# Varying a minibinder against a deaminase zinc-binding region

The target is the cytidine and deoxycytidylate deaminase zinc-binding region from Aeromonadales.

Target sequence: MTQDFIRPSKDESFMEIAQAVSMRSTCIRRRYGAVIVSKDGRIVATGYNGAPRHRANCSDLKSCLRAELKIKPGTHYELCRAVHAEANAIINGNPLDIVGGTLYLAGTDAATNKPTAQMRPCAMCERLILNAQITRVVLRDENGNLISVNPLDWDDDIVKRYEIEHQKIN

Starting binder sequence: GPSENNRRFKRLIREAAETLYEDPSDDDEDADAELRELVRQMKSLVLHHEFDDSLGPFFRFEYN

Modelled complex:
């Protein structure tokens, strides 16, 4: 048996593109980039978290409303001006090209522009991903390694997810 | 101007996507080098130039 030549996978390459996309984000807190690749290997859409068309971006306002109002993480996301990267990519891709595809989601530290871990999409975006019929999501773990998730394997117990995110000490 | 940089960023993504699509064996060192350079250019463009943020936070890519 011969040893295979080891080189960056296509998943690593698509994630690097998603990382570059995330740097376009106008969020002053957390930056995300999403790239959707069709089942035949073509990029069909990208998105980053930012205000929708015709609305002000937090970078232009130099403020985050949720931070100014001291909104608890995990609550009242309707007070965020931005649409999430995953949602922007899904909305703007052709649905027929998205079906069976892969979504790459990258996070970037707003202060350093360095990669950060993103272990999962937000709960609302997970539902959009399921409805879009995306069959694979690629993320980066705390060590910078790629992880691949089938959306059908996500736990859909909303109460359990809420309890984990808001669990009391002890 | 800023909107021209939006178009430049989209072109870089399209070029990288085409390079990835046209490399069926994944052992083409020239394709790897081209991809690294395209990604470097995407990041450099974002770091050093202004964009028109009113155009929305997304790009669609169409194939016939």

Every structure and outcome here is a computed prediction, and no binding has been measured.

## Trial 1: F51D

Problem: What happens when F51D puts an acid in place of an aromatic ring in a binder loop?

Solution: The mutation is predicted to weaken binding greatly. F51 rests against target R24, and with aspartate there the binder cannot be placed reliably. An acid might seem a natural partner for arginine, but the ring's broad surface probably matters more. The starting sequence remains the working design.

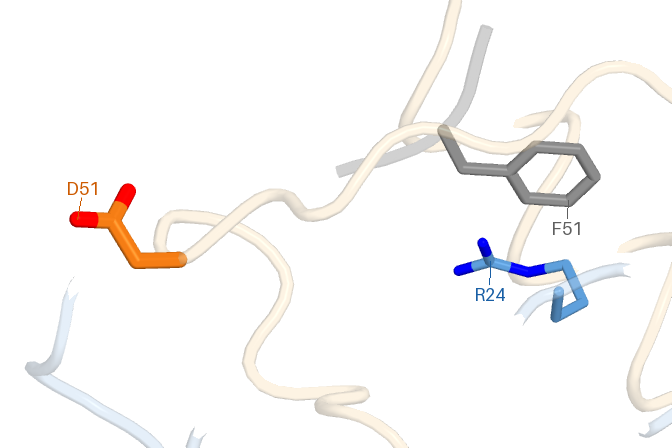
F51D is overlaid on the earlier pose near target R24, with the old side chain gray, the new one orange and target residues blue. Each close-up shows one of several predicted models, with close polar atoms joined by dashes; the text goes by what most predictions agree on, which may be fewer bonds.

## Trial 2: F9L/I13D/M42I

Problem: How does the binder respond to F9L/I13D/M42I, spread over both its helices?

Solution: It is expected to be a much weaker binder, and the mutations are dropped. Originally F9 meets target V21 and R24, I13 meets target I17, I43 and T46, and M42 meets target I17 and A20. The variant has no dependable bound arrangement. Burying aspartate in this largely nonpolar patch is a plausible cause, though it is not tested alone.

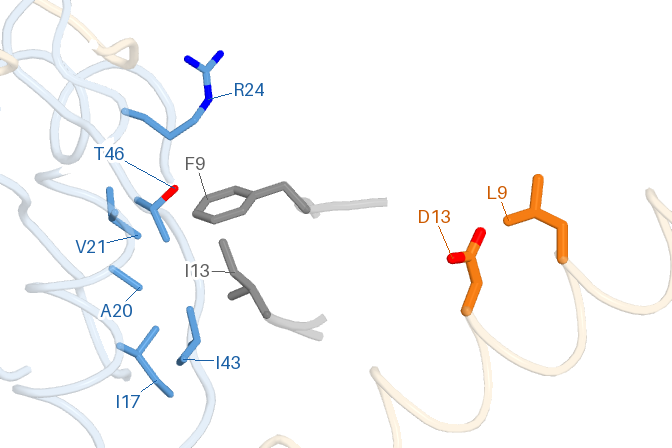
I13D and F9L are overlaid on the earlier pose among target I17, A20, V21, R24, I43 and T46.

## Trial 3: I13F/V39E/D53E

Problem: What follows from I13F/V39E/D53E, which enlarges side chains in both helices and a loop?

Solution: The set is computed to be highly unfavorable and is discarded. In the working design, I13 fills the patch around target I43, V39 lies against target E16, and D53 forms a salt bridge with target R24. The variant's placement is uncertain, so crowding by F13 and repulsion between E39 and target E16 are only possibilities.

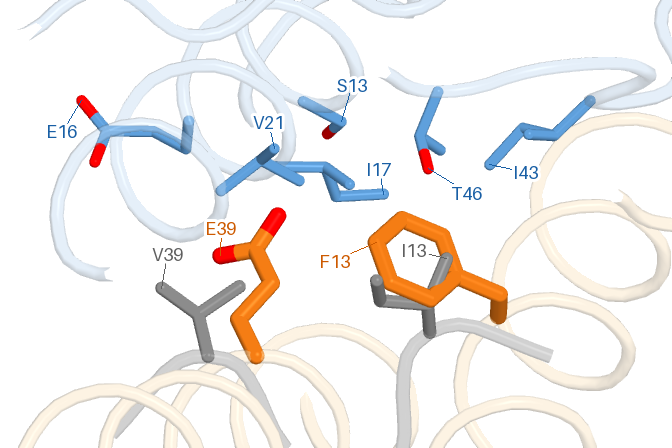
I13F and V39E appear with target S13, E16, I17, V21, I43 and T46.

## Trial 4: F51Q/F59Y/F61G

Problem: F51Q/F59Y/F61G replaces three phenylalanines in the binder's strand and the preceding loop. What is the effect?

Solution: Predicted binding weakens sharply, so the working design stands. No trustworthy complex emerges. The mutations remove the F51 ring from target R24 and the F61 ring from target I43 and V44, while F59 had been bonding to target T46 through its backbone. Lost nonpolar contact may explain the result, but the three effects cannot be separated.

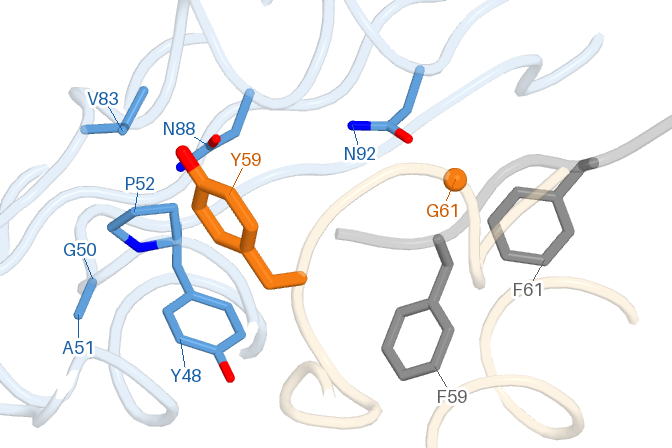
F59Y and F61G are overlaid on the earlier pose, with target residues including Y48, N88 and N92.

## Trial 5: A17L

Problem: What does A17L, a larger nonpolar side chain in the first helix, do?

Solution: It is predicted to weaken binding substantially, and alanine stays. A17 touches target I43, and leucine also reaches target F14 and R42. However, binder I13 loses target T46, binder A16 loses target I17, and the L20 backbone loses its hydrogen bond to target K10. The added bulk seems to wedge the helix out of position.

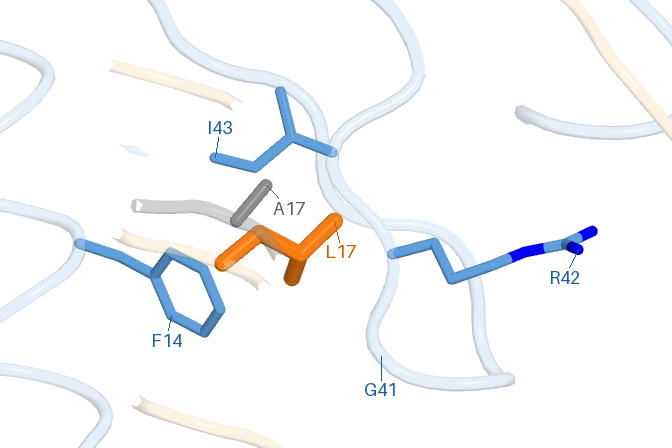
A17L is shown beside target F14, G41, R42 and I43.

## Trial 6: Y21L/D28F/R60V

Problem: How does Y21L/D28F/R60V, removing polar groups from the first helix, a loop and the strand, fare?

Solution: This variant is expected to be a far weaker binder and is set aside. L21 stays against target R42 but lacks tyrosine's hydrogen bond to it, and V60 cannot make arginine's bond to the target N92 backbone. Position 28 only grazes target R7 either way. Binder F61 also loses its backbone pairing with target V44, suggesting a loosened strand.

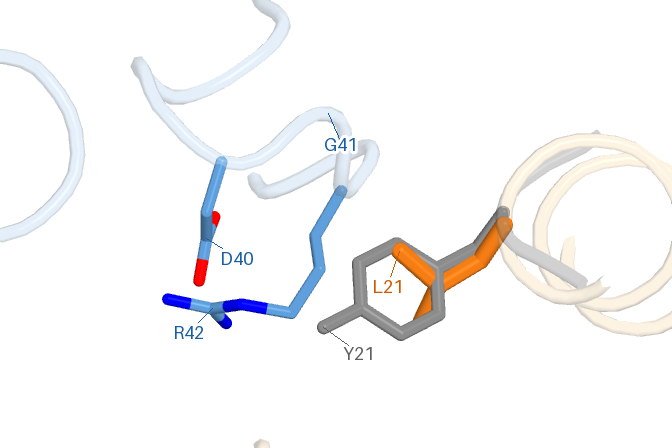
Y21L is shown with target D40, G41 and R42.

## Trial 7: K43V

Problem: What comes of removing a positive charge from the second helix with K43V?

Solution: Predicted binding is about the same, and lysine is retained. K43 forms a salt bridge with target E16 and touches target A20 and M23, of which valine keeps only M23. Binder V39 also parts from target E16. The salt bridge may be worth little because water competes for both charges.

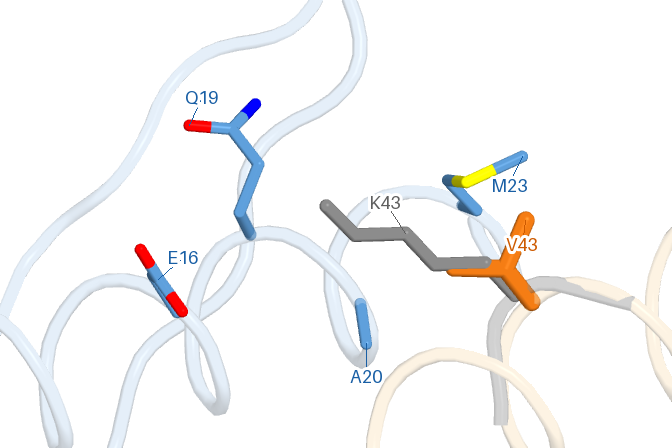
K43V appears with target E16, Q19, A20 and M23.

## Trial 8: V39D

Problem: One helical turn away, what does V39D do?

Solution: The mutation is computed to be very unfavorable, so valine stays. V39 sits against target E16, whereas the aspartate variant finds no reliable position on the target. Repulsion between acids is a reasonable inference and would also fit V39E in trial 3.

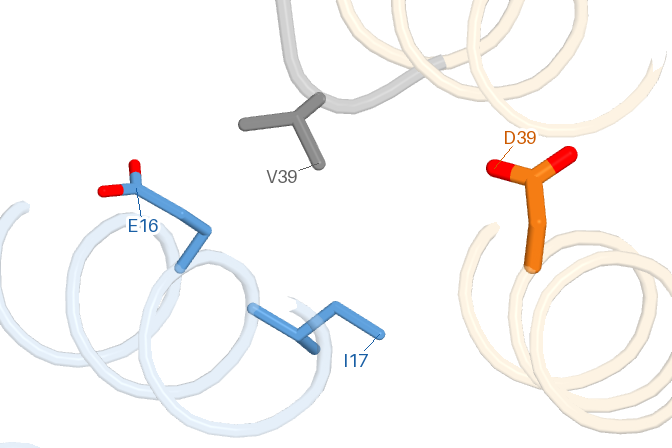
V39D is overlaid on the earlier pose beside target E16 and I17.

## Trial 9: F59Y

Problem: What happens when F59Y alone adds a hydroxyl to the strand?

Solution: It is predicted to strengthen binding and enters the working design. Tyrosine keeps the backbone pairing with target T46, adds further backbone hydrogen bonding to that residue, and hydrogen bonds to target R24. These gains apparently outweigh the lost contact between binder F58 and target N88. The same mutation was present in trial 4, showing how a group can hide a useful member.

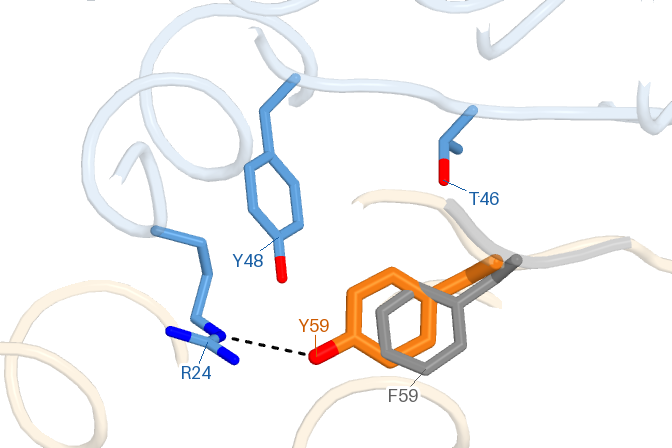
F59Y is shown with target R24, T46 and Y48.

## Trial 10: D53L

Problem: How does exchanging a loop acid for a nonpolar residue, D53L, turn out?

Solution: The change is computed to be roughly neutral and is not adopted. The salt bridge to target R24 gives way to leucine contacts with target T26 and N57, while binder F58 regains target N88. New packing may compensate for the lost charge pair.

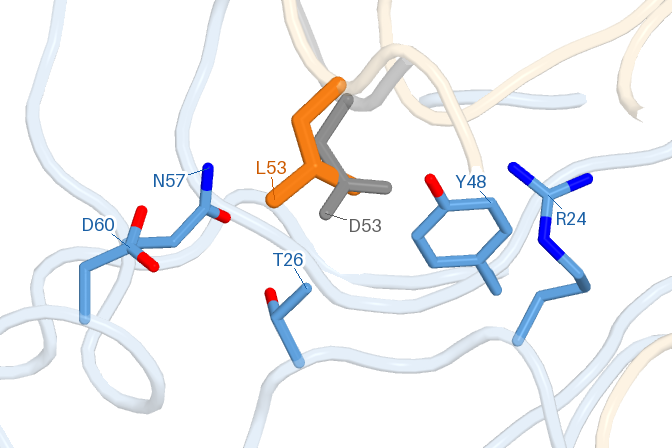
D53L appears among target R24, T26, Y48, N57 and D60.

## Trial 11: L20W/F61I/Y63V

Problem: L20W/F61I/Y63V adds an aromatic residue to the first helix and removes two near the C-terminus. What results?

Solution: A much weaker binder is expected, and none of these is kept. W20 still touches target K10, S13 and F14 but loses the backbone hydrogen bond to K10. I61 preserves phenylalanine's contacts. Y63 had lain against target R42 and V44 and bonded to the target I43 backbone, whereas valine merely brushes R42. Positions 20 and 63 therefore look the likelier causes.

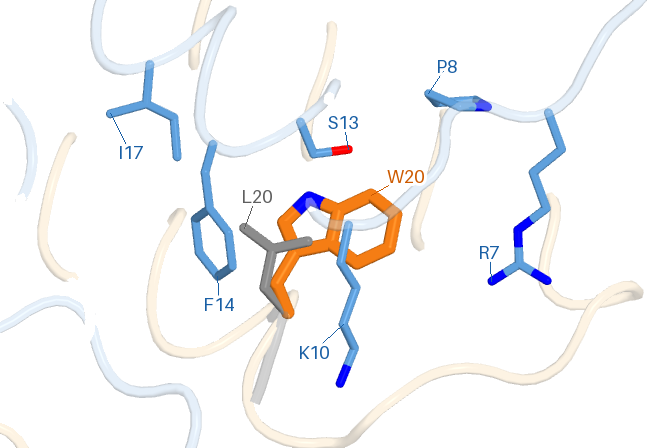
L20W is shown with target residues including K10, S13, F14 and I17.

## Trial 12: P24D/S44Y/P57Y

Problem: What is the effect of P24D/S44Y/P57Y, replacing two loop prolines and a helical serine?

Solution: The combination is predicted to weaken binding markedly and is dropped. Neither D24 nor Y44 holds a lasting target contact. Y57 keeps proline's backbone pairing with target Y48, leaves target N88, and adds hydrogen bonds to target A51 and N57. Elsewhere, binder I13 loses target I43. These mixed changes do not readily explain so large a decline.

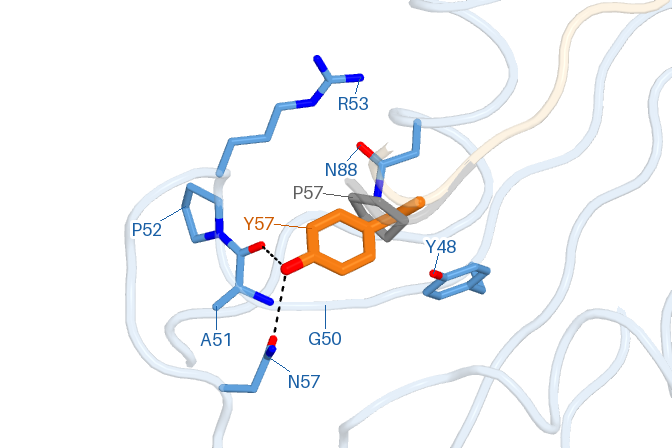
P57Y appears with target residues including Y48, A51, N57 and N88.

## Trial 13: D26I/D27Y/V46M

Problem: What follows when D26I/D27Y/V46M removes two loop acids and lengthens a second-helix side chain?

Solution: The set is computed to be strongly unfavorable, leaving the working design unchanged. I26 gives up aspartate's contacts with target R7 and K10, although Y27 now leans on R7. M46 meets target M23 and R24 as valine did. Salt bridges from binder D23 to target R7 and binder K43 to target E16 disappear. A rearranged loop may contribute, but no mutation is isolated.

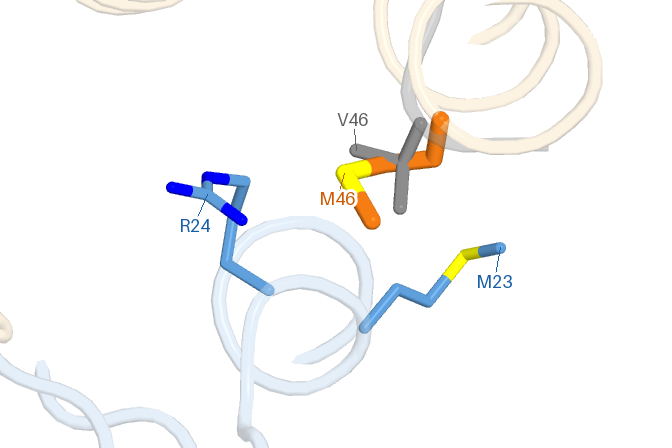
V46M is shown beside target M23 and R24.

## Trial 14: F9Y/P57M/Y63D

Problem: How does F9Y/P57M/Y63D, altering the first helix and both sides of the strand, fare?

Solution: The variant is expected to bind far more weakly and is discarded. Its position on the target is unresolved. Previously F9 met target V21 and R24, P57 met target Y48, G50 and N88, and Y63 met target R42 through V44. Burying a hydroxyl, freeing a rigid backbone or losing a ring could each be costly.

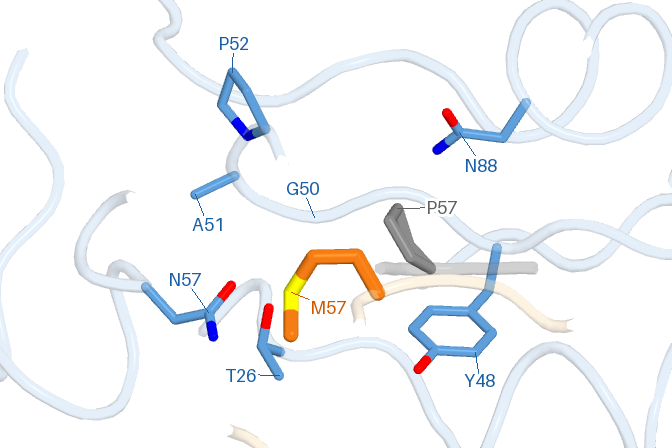
P57M appears with target residues including Y48, G50 and N88.

## Trial 15: L55Q

Problem: What does the polar substitution L55Q do in the loop before the strand?

Solution: Predicted binding is essentially unchanged, and leucine remains. Both residues hydrogen bond to target R53 through the binder's backbone, which probably explains why the side chain matters little.

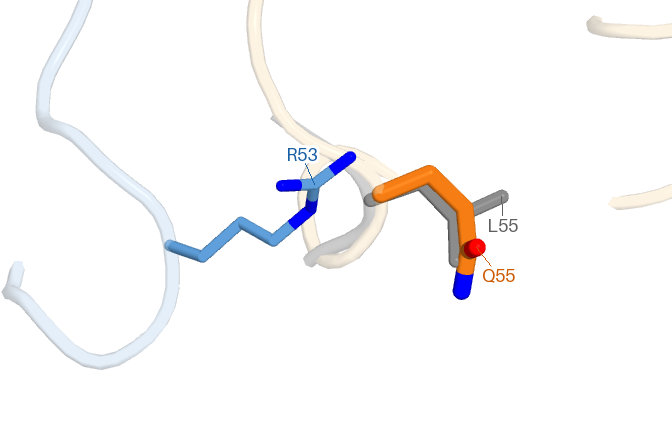
L55Q is shown next to target R53.

## Trial 16: A17G/D32L/F58G

Problem: A17G/D32L/F58G puts glycines in the first helix and strand, and leucine in the second helix. What happens?

Solution: The result is expected to be a stronger binder and becomes the working design. G17 only skims target I43, L32 loses the salt bridge to target R7, and G58 gives up the ring's packing against target R53 and N92. Binder Y59 also loses its bond to target R24. In exchange, binder I13, Y21 and D26 gain contacts with target I17, G41 and S9, respectively. Less bulk may let the binder settle better, consistent with A17L, but the credit belongs to the group.

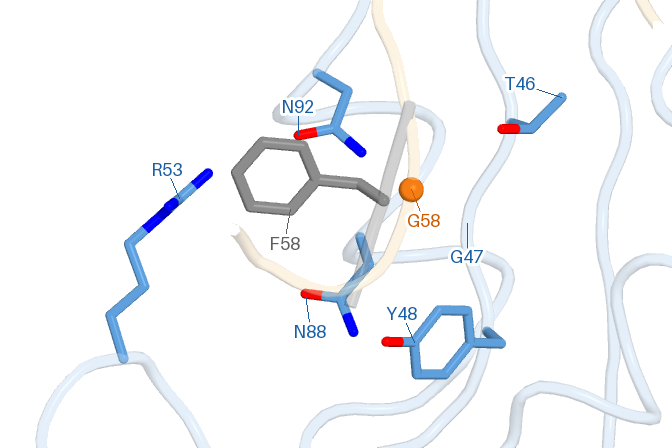
F58G appears among target T46, G47, Y48, R53, N88 and N92.

## Trial 17: R8E/D23A/L35A

Problem: What comes of R8E/D23A/L35A, spanning the helices and their connecting loop?

Solution: The set is computed to be favorable and is carried forward. Position 8 has no steady partner, and position 35 only grazes target S13, before and after. A23 loses salt bridges to target R7 and K10. Meanwhile binder D26 trades its bond to target S9 for backbone pairing with target K10, Y21 reaches target D40, and V39 reaches target I17. The benefit may be indirect, and its source is not isolated.

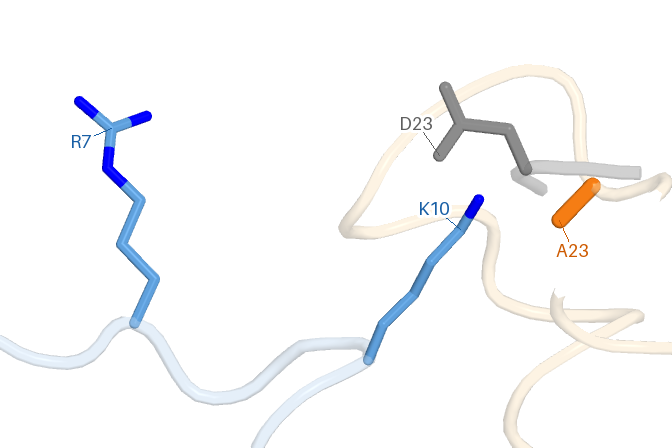
D23A is shown with target R7 and K10.

## Trial 18: I13L/K43A/F61L

Problem: How does the binder respond to I13L/K43A/F61L, across both helices and the strand?

Solution: Predicted binding stays about level, so the working design is retained. L13 keeps target T46 but loses target I17 and I43, and A43 keeps target M23 but loses target Q19 and A20. L61 preserves the contacts with target I43 and V44. In this combination, smaller or reshaped nonpolar residues seem sufficient.

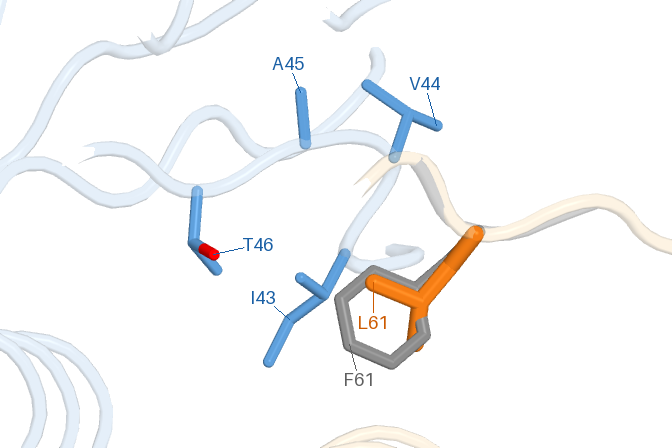
F61L appears beside target I43, V44, A45 and T46.

## What the predictions favor

The best design overall comes from trial 17. It carries R8E/A17G/D23A/D32L/L35A/F58G/F59Y, has a confidently modelled interface, and is expected to be a much stronger binder than the start.

Final sequence: GPSENNREFKRLIREAGETLYEAPSDDDEDALAEARELVRQMKSLVLHHEFDDSLGPGYRFEYN

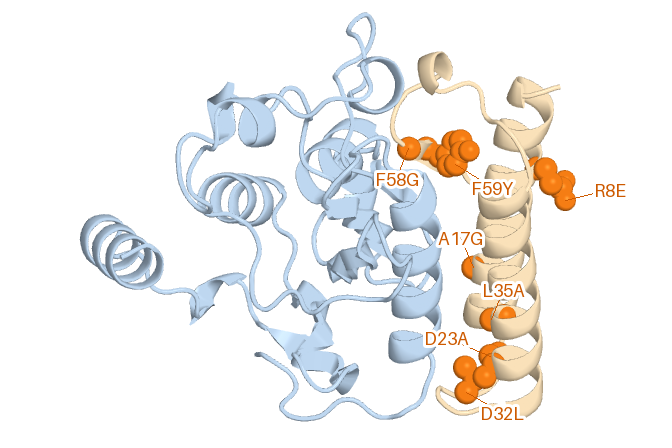
The final complex shows the target in pale blue and the binder in pale orange, with side chains that differ from the start as orange spheres.

The predictions favor a nonpolar helical face, built from binder F9, I13, A16, L20, V39, M42, V46 and L47, over the target helix from S13 to R24 and nearby target I43 and T46. They favor a small residue at binder position 17, no acid at 39, and the F51 ring against target R24.

They also favor backbone pairing of binder P57, Y59 and F61 with target Y48, T46 and V44. Tyrosine is preferred to phenylalanine at 59, and leucine appears acceptable at 61. Keeping binder Y21 and Y63 beside target R42, R60 beside target N92, and D26 beside target K10 looks prudent, as does avoiding charge at 13, although that evidence comes from grouped mutations.

Binder positions 43, 53 and 55 tolerate the substitutions tried. Several salt bridges appear dispensable, so the predictions give more reason to protect the fit of the helices and strand than to preserve every charge pair.